Minibinder design against a Zophobas morio ricin B lectin domain

The starting design is a 65-residue helical minibinder that rests its second and third helices against a surface made mostly of loops. Its target is the ricin B lectin domain-containing protein of Zophobas morio, of which the sequence here may be a single domain.

Target sequence: MTAPVVQSKACIYLCFLITFVSTQTCYDNKWFTIRSVSTGLAVDGRDPTAIMLKNFDGSIYQQWKFQLGSKSGSYNVMNRASGNVLDINADEKYVTTTPLGCLDWWQIWCVFGDGRIASWQGGNLKAENDYVFDGARLGISGDKINATITQAFVVEEYV

Starting binder: MTEEEIEELEEQLREAYKEQFPDLNDEEMIQAALKQLRIMVKNGHEVDEDFIRELLTQVYKKLNR

This is the structural model for those sequences.
Amino acid sequence: MTAPVVQSKACIYLCFLITFVSTQTCYDNKWFTIRSVSTGLAVDGRDPTAIMLKNFDGSIYQQWKFQLGSKSGSYNVMNRASGNVLDINADEKYVTTTPLGCLDWWQIWCVFGDGRIASWQGGNLKAENDYVFDGARLGISGDKINATITQAFVVEEYV
Amino acid sequence: MTEEEIEELEEQLREAYKEQFPDLNDEEMIQAALKQLRIMVKNGHEVDEDFIRELLTQVYKKLNR
Repeated sequence: MTAPVVQSKACIYLCFLITFVSTQTCYDNKWFTIRSVSTGLAVDGRDPTAIMLKNFDGSIYQQWKFQLGSKSGSYNVMNRASGNVLDINADEKYVTTTPLGCLDWWQIWCVFGDGRIASWQGGNLKAENDYVFDGARLGISGDKINATITQAFVVEEYV
Repeated sequence: MTEEEIEELEEQLREAYKEQFPDLNDEEMIQAALKQLRIMVKNGHEVDEDFIRELLTQVYKKLNR
């Protein structure tokens, strides 16, 4: 793993106190890919209404910036192509991107050392029905606890 | 959490809804907020009156954007 990922445990309160001071400034002006551990497919933001996993192509649609979120240890995850941030649709089923909102709970995410990327308020980023293929639509799980390989992502700096 | 604890949180949420949104009677919004509250409790969020009020604000914003 060549890219430093600041692993924040903001959704686990004890870990915030230990890592908080050292991690707040790490993500400025760097772009990252987010790729499924099990398949290598990249989180692709070209369709803001339906964020999908796609074959890795290195495009700005597959590059993301992590900016400090409104809750301690959380991040807004911004797409390079659109400037929109990862969000959850009104049904709380699918992941989208939208313009950054003011203190919006559905736009902040926690990144864990085991590869989970979890909505601050809810569950883990995952492929619909846990079926990981080129074109799979992304949603969230019912909770943060069940971290299967299909819900694991690697975040790597794109140079 | 027990059924009694869930019912008590539901009552607190409905009281807060009436205070924050006195001109609304949107049961769909209340149910969305209750669903979200249960998710956040399951995921370890501490719930008090201020949390419930902020949750209602957040759900309102989500449904109207």

All structures and binding outcomes here are computed by a model, not measured.

The target's Trp105 is surrounded by the binder's Met40, Phe51, Glu54, Leu55 and Gln58, and the neighboring Trp106 meets the binder's Gln36, Gln58 and Lys62. The binder's Lys42, Asn43 and His45 lie against the target's Asp143, Lys144 and Trp120, while its C-terminal end forms salt bridges with the target's Asp87 and Asp104. Each candidate carries changes to the binder and is compared with the parent sequence, the best design up to that point.

1. Our model estimates that N43Q/L55F diminishes binding. In the parent sequence, Asn43 on helix 2 touches the target's Asp143 and Lys144 and hydrogen-bonds to the Lys144 backbone, while Leu55 on helix 3 lies against the target's Trp105. Both replacements are larger and may crowd their sites, but the candidate cannot be placed reliably, and neither change can be singled out.

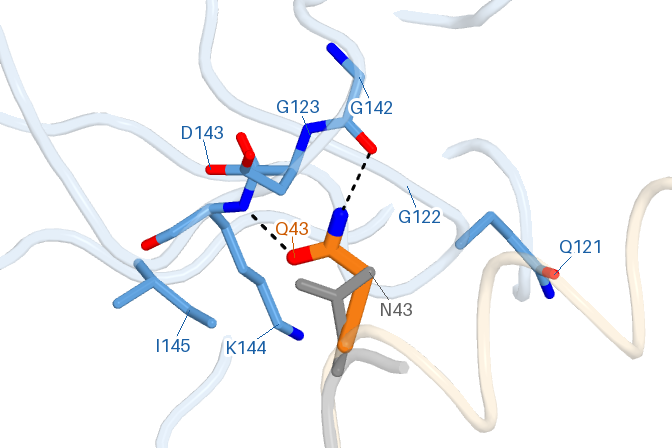
N43Q near the target's Gly122, Asp143 and Lys144, with the old side chain in gray, the new one in orange and target residues in blue. Each close-up shows one of several predicted models, with close polar atoms joined by dashes; some don't hold up in repeat predictions, and the text doesn't count them.

2. The E54W/Q58D candidate looks, in the model, like a far worse binder than the parent sequence. On helix 3, Glu54 forms a salt bridge with the target's Lys71 and a hydrogen bond with its Trp105, and Gln58 hydrogen-bonds to the target backbone at Leu103 and Trp105. Tryptophan cannot form the salt bridge, and aspartate is shorter than glutamine and lacks its amide donor. Either could matter, though there is no dependable structure to check.

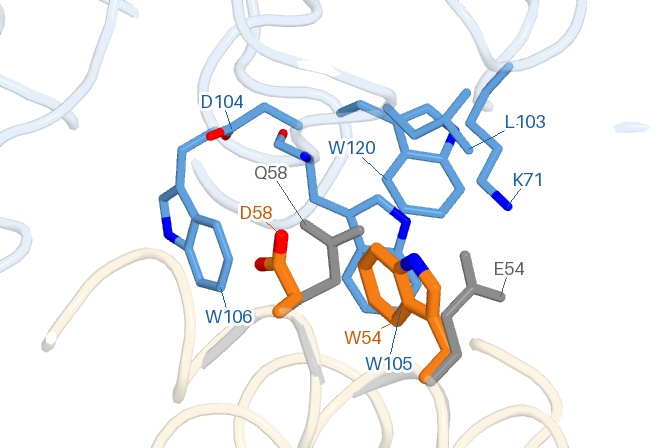
E54W/Q58D laid onto the parent's pose, near the target's Lys71, Leu103, Trp105 and Trp106.

3. The Q12R candidate, set against the parent sequence, is predicted to be a roughly equivalent binder. Position 12 is on helix 1, where neither side chain makes lasting contact with the target. The binder's Gln36 gains some packing against the target's Gln121, to no evident effect, and the change is not kept.

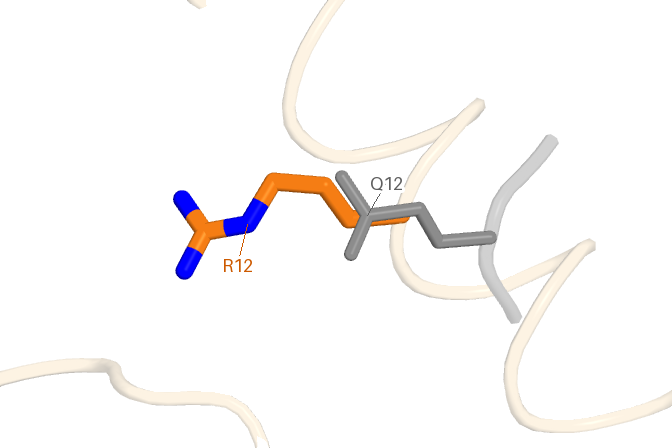
Q12R, with no target residue near enough to be drawn.

4. H45Q yields a binder that is expected to grip the target less firmly than the parent sequence does. His45, in the loop after helix 2, leans on the target's Trp120 and hydrogen-bonds to its backbone. Glutamine can also donate a hydrogen bond but has no ring, so lost packing is a plausible cause. The model leaves this candidate's placement uncertain.

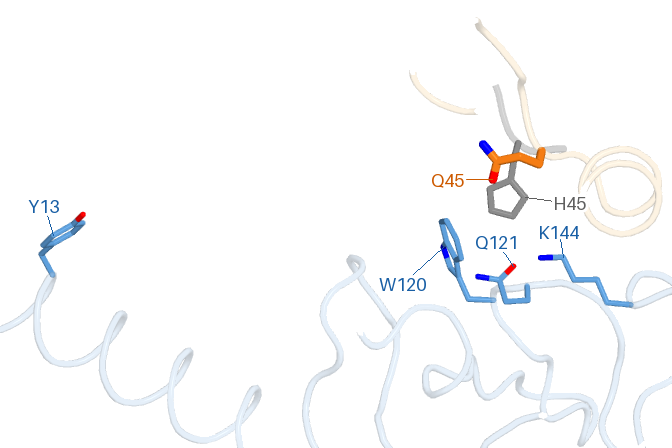
H45Q beside the target's Trp120, Gln121 and Lys144.

5. With M40S/F51W, binding to the target drops, per the model. Met40 on helix 2 touches the target's Trp105, Trp120 and Gln121, and Phe51 on helix 3 also meets Trp105. Serine may leave a gap between the tryptophans, and the larger ring at 51 may not fit. No reliable pose emerges, and the two effects cannot be separated.

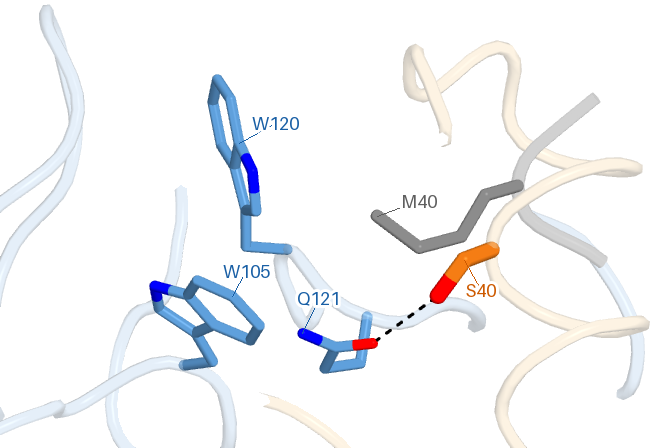
M40S among the target's Trp105, Trp120 and Gln121.

6. Our model estimates that R65N weakens binding. Arg65, the binder's C-terminal residue, forms salt bridges with the target's Asp87 and Asp104. The new complex is not predicted with confidence, but a short, neutral asparagine presumably lacks the reach and charge that this acidic patch favors.

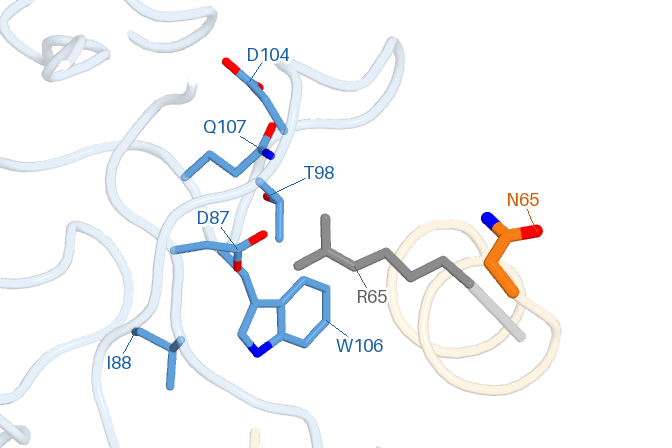
R65N near the target's Asp87, Asp104 and Trp106.

7. The K42N candidate looks like neither a better nor a worse binder than the parent sequence in the prediction. Lys42 on helix 2 forms a salt bridge with the target's Asp143. Asn42 still touches that residue without pairing charges, and the binder's Asn43 loses its hydrogen bond to the target's Lys144 backbone. The salt bridge seems to be worth little, as is common for those exposed to water. The change is not kept.

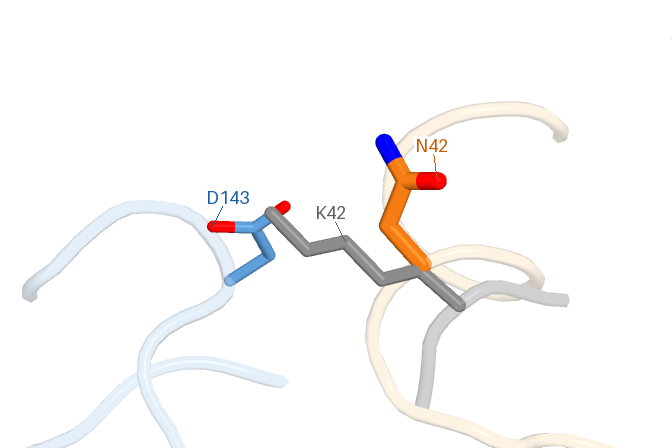
K42N next to the target's Asp143.

8. The Q36Y candidate, set against the parent sequence, is a weaker binder by the model's estimate. Gln36 on helix 2 rests on the target's Trp106 and hydrogen-bonds to its Gln121. A bulky, rigid tyrosine may be unable to do both, although there is no trustworthy pose to confirm this.

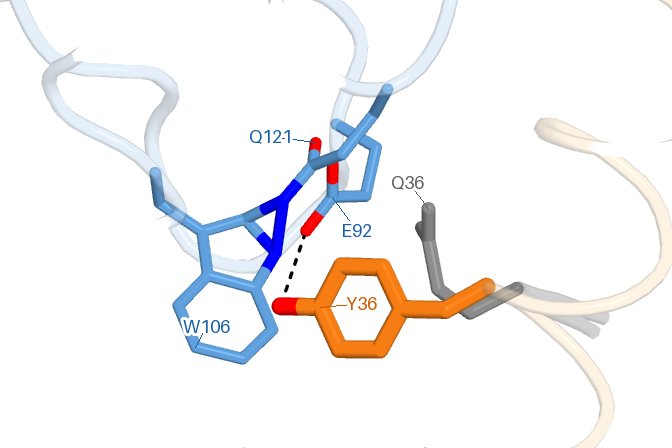
Q36Y with the target's Glu92, Trp106 and Gln121.

9. K62R yields a binder predicted to grip the target far more firmly than the parent sequence does. Lys62 on helix 3 pairs with the target's Asp87, hydrogen-bonds to its Ile88 backbone and lies against its Trp106. Arg62 keeps the Ile88 and Trp106 contacts, adds a hydrogen bond to the target's Asn89 backbone and moves its salt bridge to the target's Glu92. The flat guanidinium group donates hydrogen bonds in several directions, which probably suits this loop's carbonyls and acids. K62R is carried forward.

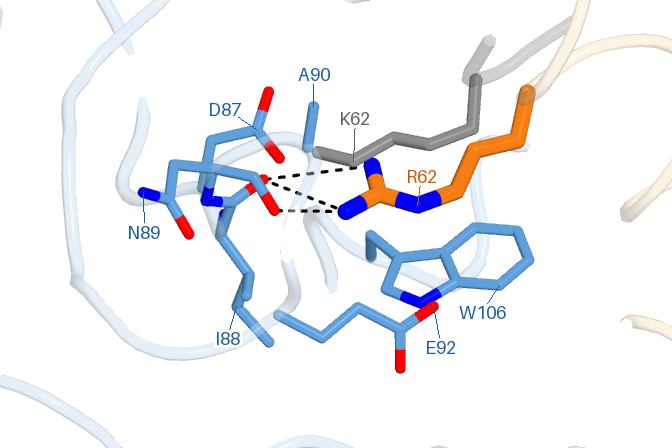
K62R with the target's Asp87, Ile88, Asn89, Glu92 and Trp106.

10. With K42L/R65H, modelled binding drops steeply. Lys42 only grazes the target's Asp143 in this parent, and Leu42 makes no lasting contact. His65 gives up the salt bridges to the target's Asp87 and Asp104, and the binder's Arg62 takes them up while losing its bond to the target's Asn89 backbone. Candidates 6 and 7 suggest that position 65 is the costlier one, though neither of these exact changes is tested alone.

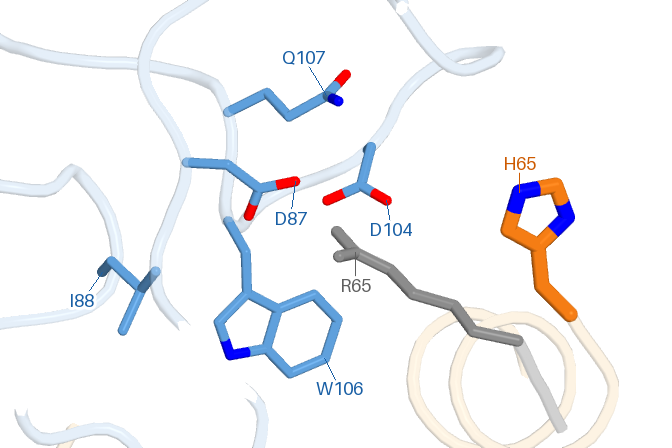
R65H near the target's Asp87, Asp104 and Trp106.

11. Our model estimates that A32Y/I39R boosts binding. Both positions are on helix 2, where Ala32 has no stable contact and Ile39 only brushes the target's Gln121. Tyr32 now lies against the target's Trp106 and hydrogen-bonds to its Glu92 and Ala90 backbone. Arg39 forms a salt bridge with the same Glu92, rests on Gln121 and hydrogen-bonds to the target's Ser119 and Gly122 backbone. The binder's Gln36 also bonds to Glu92, and its Arg62 pairs with the target's Asp87. The longer side chains appear to build a polar network around Glu92, though the share of each is unknown. Both join K62R in the parent sequence.

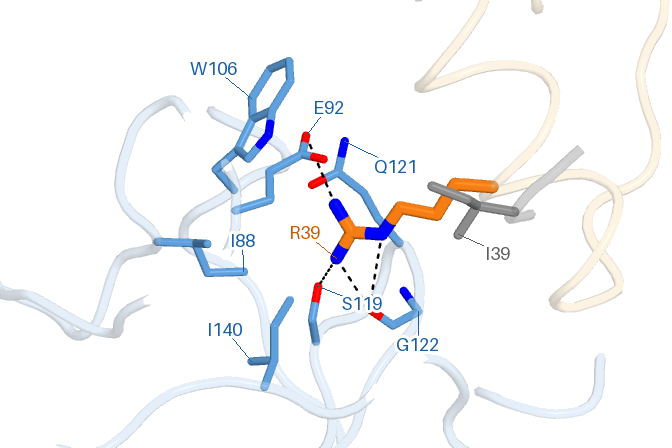
I39R with the target's Glu92, Ser119, Gln121 and Gly122.

12. The Q36M/E46Y candidate looks to the model like a worse binder than the parent sequence. Met36 touches the target's Trp105, Trp106 and Gln121 but lacks glutamine's hydrogen bonds to Glu92 and Gln121. In the binder's loop, Glu46 has a salt bridge with the target's Lys9, whereas Tyr46 finds no steady partner. The binder's Tyr32 and Arg39 also rearrange and shed some hydrogen bonds. Added packing apparently fails to repay the polar losses.

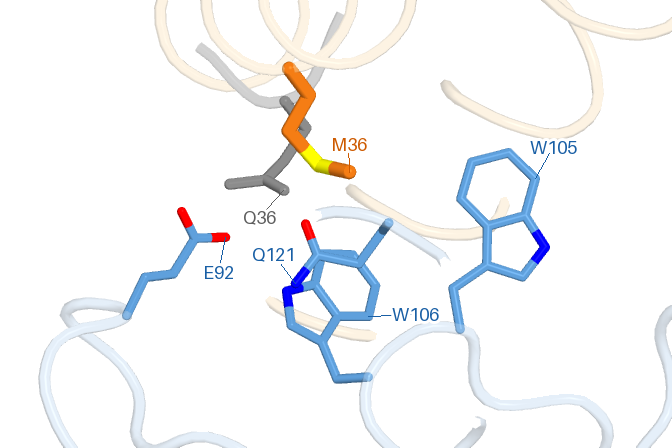
Q36M among the target's Glu92, Trp105, Trp106 and Gln121.

13. The Q36N candidate, set against the parent sequence, is computed to be a weaker binder. Asn36 keeps the hydrogen bonds to the target's Glu92 and Gln121 but no longer rests on its Trp106. The binder's Tyr32 and Arg39 lose their bonds to the target's Glu92 and Ser119, respectively. Taken with the tyrosine and methionine results, this suggests that position 36 needs both glutamine's amide and its length.

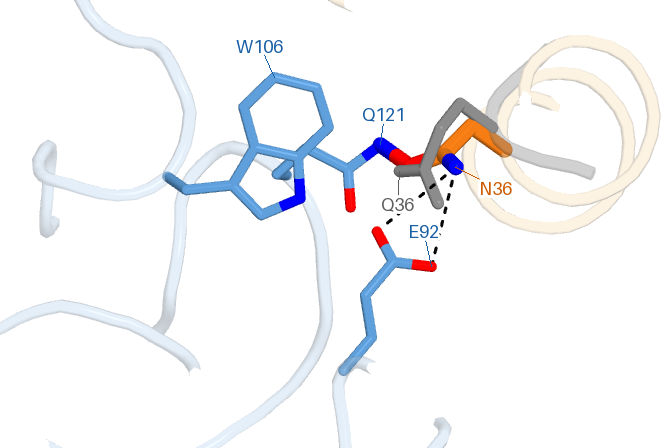
Q36N with the target's Glu92, Trp106 and Gln121.

14. M40F yields a binder that, in the model, holds the target less firmly than the parent sequence does. Phe40 touches the same target residues as methionine: Trp105, Trp120 and Gln121. The binder's Gln36 and His45 gain hydrogen bonds, but its Tyr32 loses contacts with the target's Glu92 and Trp106, and its Arg39 with the target's Ser119. The rigid ring may nudge helix 2 out of place, where flexible methionine adapts.

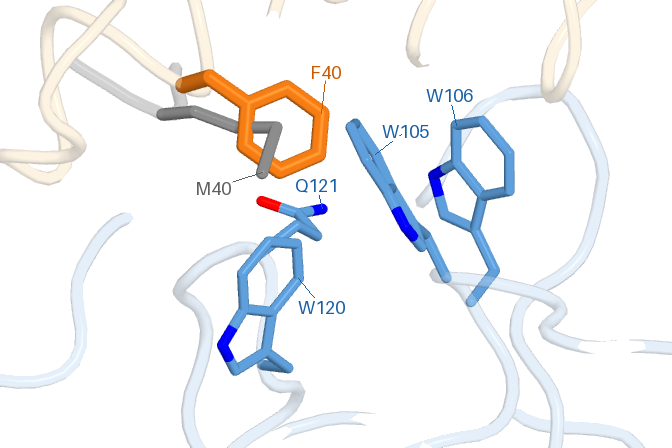
M40F among the target's Trp105, Trp106, Trp120 and Gln121.

15. With E46R, binding to the target falls, per the model. The loop's salt bridge to the target's Lys9 disappears, and Arg46 makes no stable contact in its place. The binder's Arg39 also loses its hydrogen bonds to the target's Ser119 and Gly122. A preference for negative charge opposite Lys9 would fit both this result and candidate 12.

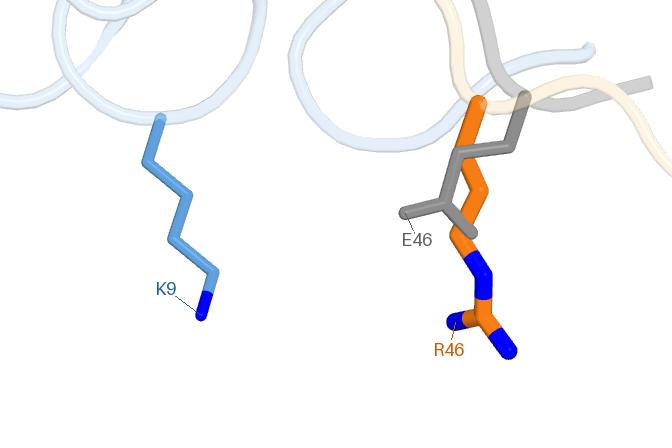
E46R and the target's Lys9.

16. Our model estimates that L55R greatly diminishes binding. Leu55 belongs to the nonpolar group around the target's Trp105, and arginine would bring a long, charged side chain into it. The model cannot settle on a pose. Together with candidate 1, the result hints that this site favors a hydrophobic residue of moderate size.

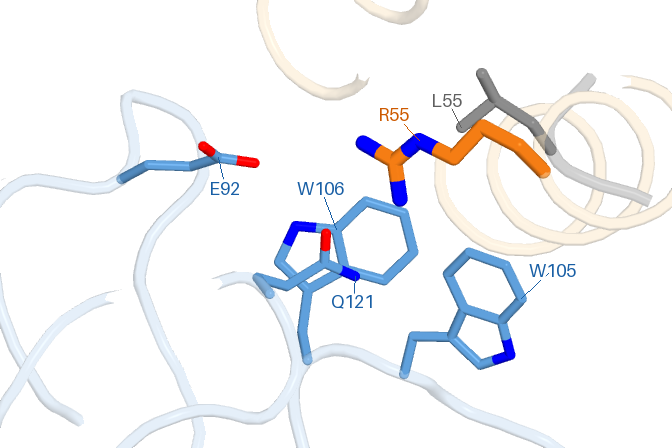
L55R with the target's Trp105, Trp106 and Gln121.

17. The Q58I candidate looks like a far worse binder than the parent sequence in the prediction. Ile58 touches the target's Leu103, Trp105 and Trp106, but its side chain cannot make glutamine's hydrogen bonds to the Leu103 and Trp105 backbone. The binder's Tyr32 and Arg39 lose hydrogen bonds too, although its Arg62 gains a salt bridge with the target's Asp104. Covering backbone polar groups without a partner is probably costly, and a need for the amide also fits candidate 2.

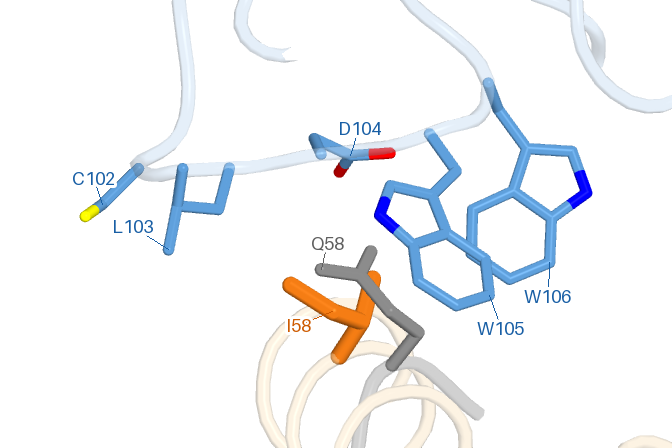
Q58I against the target's Leu103, Trp105 and Trp106.

18. The H45Y candidate, set against the parent sequence, is predicted to be a weaker binder. Tyr45 keeps histidine's contacts with the target's Trp120 and adds packing and a hydrogen bond with its Lys144, so the local contacts do not explain the result. The cost may lie on helix 2, where Tyr32 loses its bond to the target's Ala90 and Arg39 loses contacts with the target's Ser119 and Gln121.

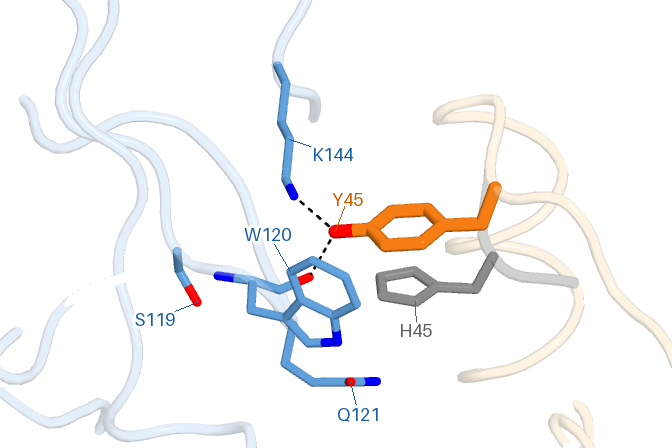
H45Y beside the target's Trp120, Gln121 and Lys144.

19. K61M yields a binder expected to grip the target about as firmly as the parent sequence does. Lys61 on helix 3 hydrogen-bonds to the target's Cys102 backbone, while Met61 has no lasting contact. The binder's Glu54 also loses its hydrogen bond to the target's Trp105, and its Lys42 settles against the target's Asp143. The lost bonds seem to be minor or offset, and the change is not kept.

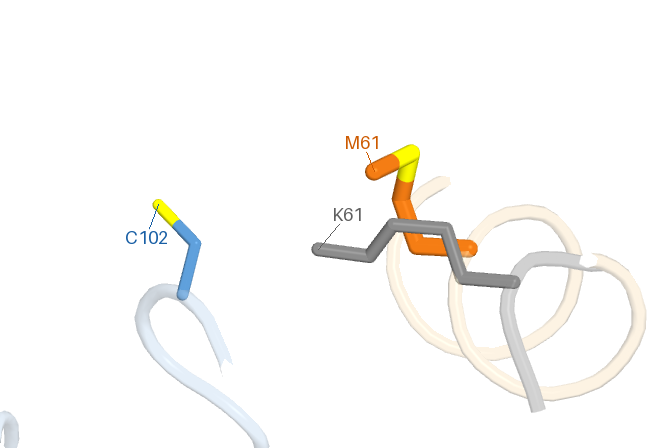
K61M next to the target's Cys102.

The best design overall is candidate 11, which carries A32Y/I39R/K62R. It is predicted to bind far better than the starting design, and its interface is modelled with confidence.

Final binder: MTEEEIEELEEQLREAYKEQFPDLNDEEMIQYALKQLRRMVKNGHEVDEDFIRELLTQVYKRLNR

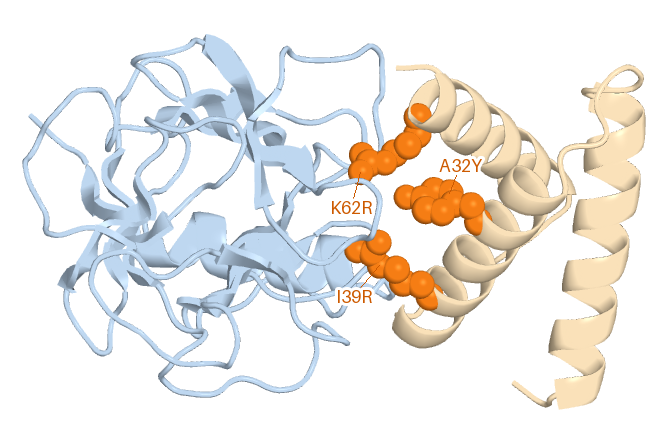
The whole final complex, with the target in pale blue, the binder in pale orange and the side chains of A32Y/I39R/K62R as orange spheres.

The predictions favor a binder that fits closely around the target's Trp105, Trp106 and Trp120 and supplies polar partners for the nearby loops. At the center, they favor flexible Met40 and medium-sized, nonpolar Leu55, with glutamines at 36 and 58 that both pack against tryptophan and form hydrogen bonds. The compact ring of His45 fares better against the target's Trp120 than glutamine or tyrosine does. The binder's Phe51 and Glu54 also touch Trp105, but are changed only alongside other residues, so their own weight is unknown.

Around this center, the target's Asp87, Glu92 and Asp104 and the adjacent backbone appear best served by long hydrogen-bond donors: arginine at binder positions 62 and 65, and Tyr32 together with Arg39. An acid at binder position 46 suits the target's Lys9. Binder positions 12, 42 and 61 tolerate the single changes tried.

The predictions argue against putting a positive charge at 46 or 55, removing the one at 65, replacing either central glutamine, or fitting larger rings at 40 and 45. They also favor judging a change across the whole interface, since several candidates keep or add local contacts yet fare worse as the network around the binder's Tyr32 and Arg39 loosens.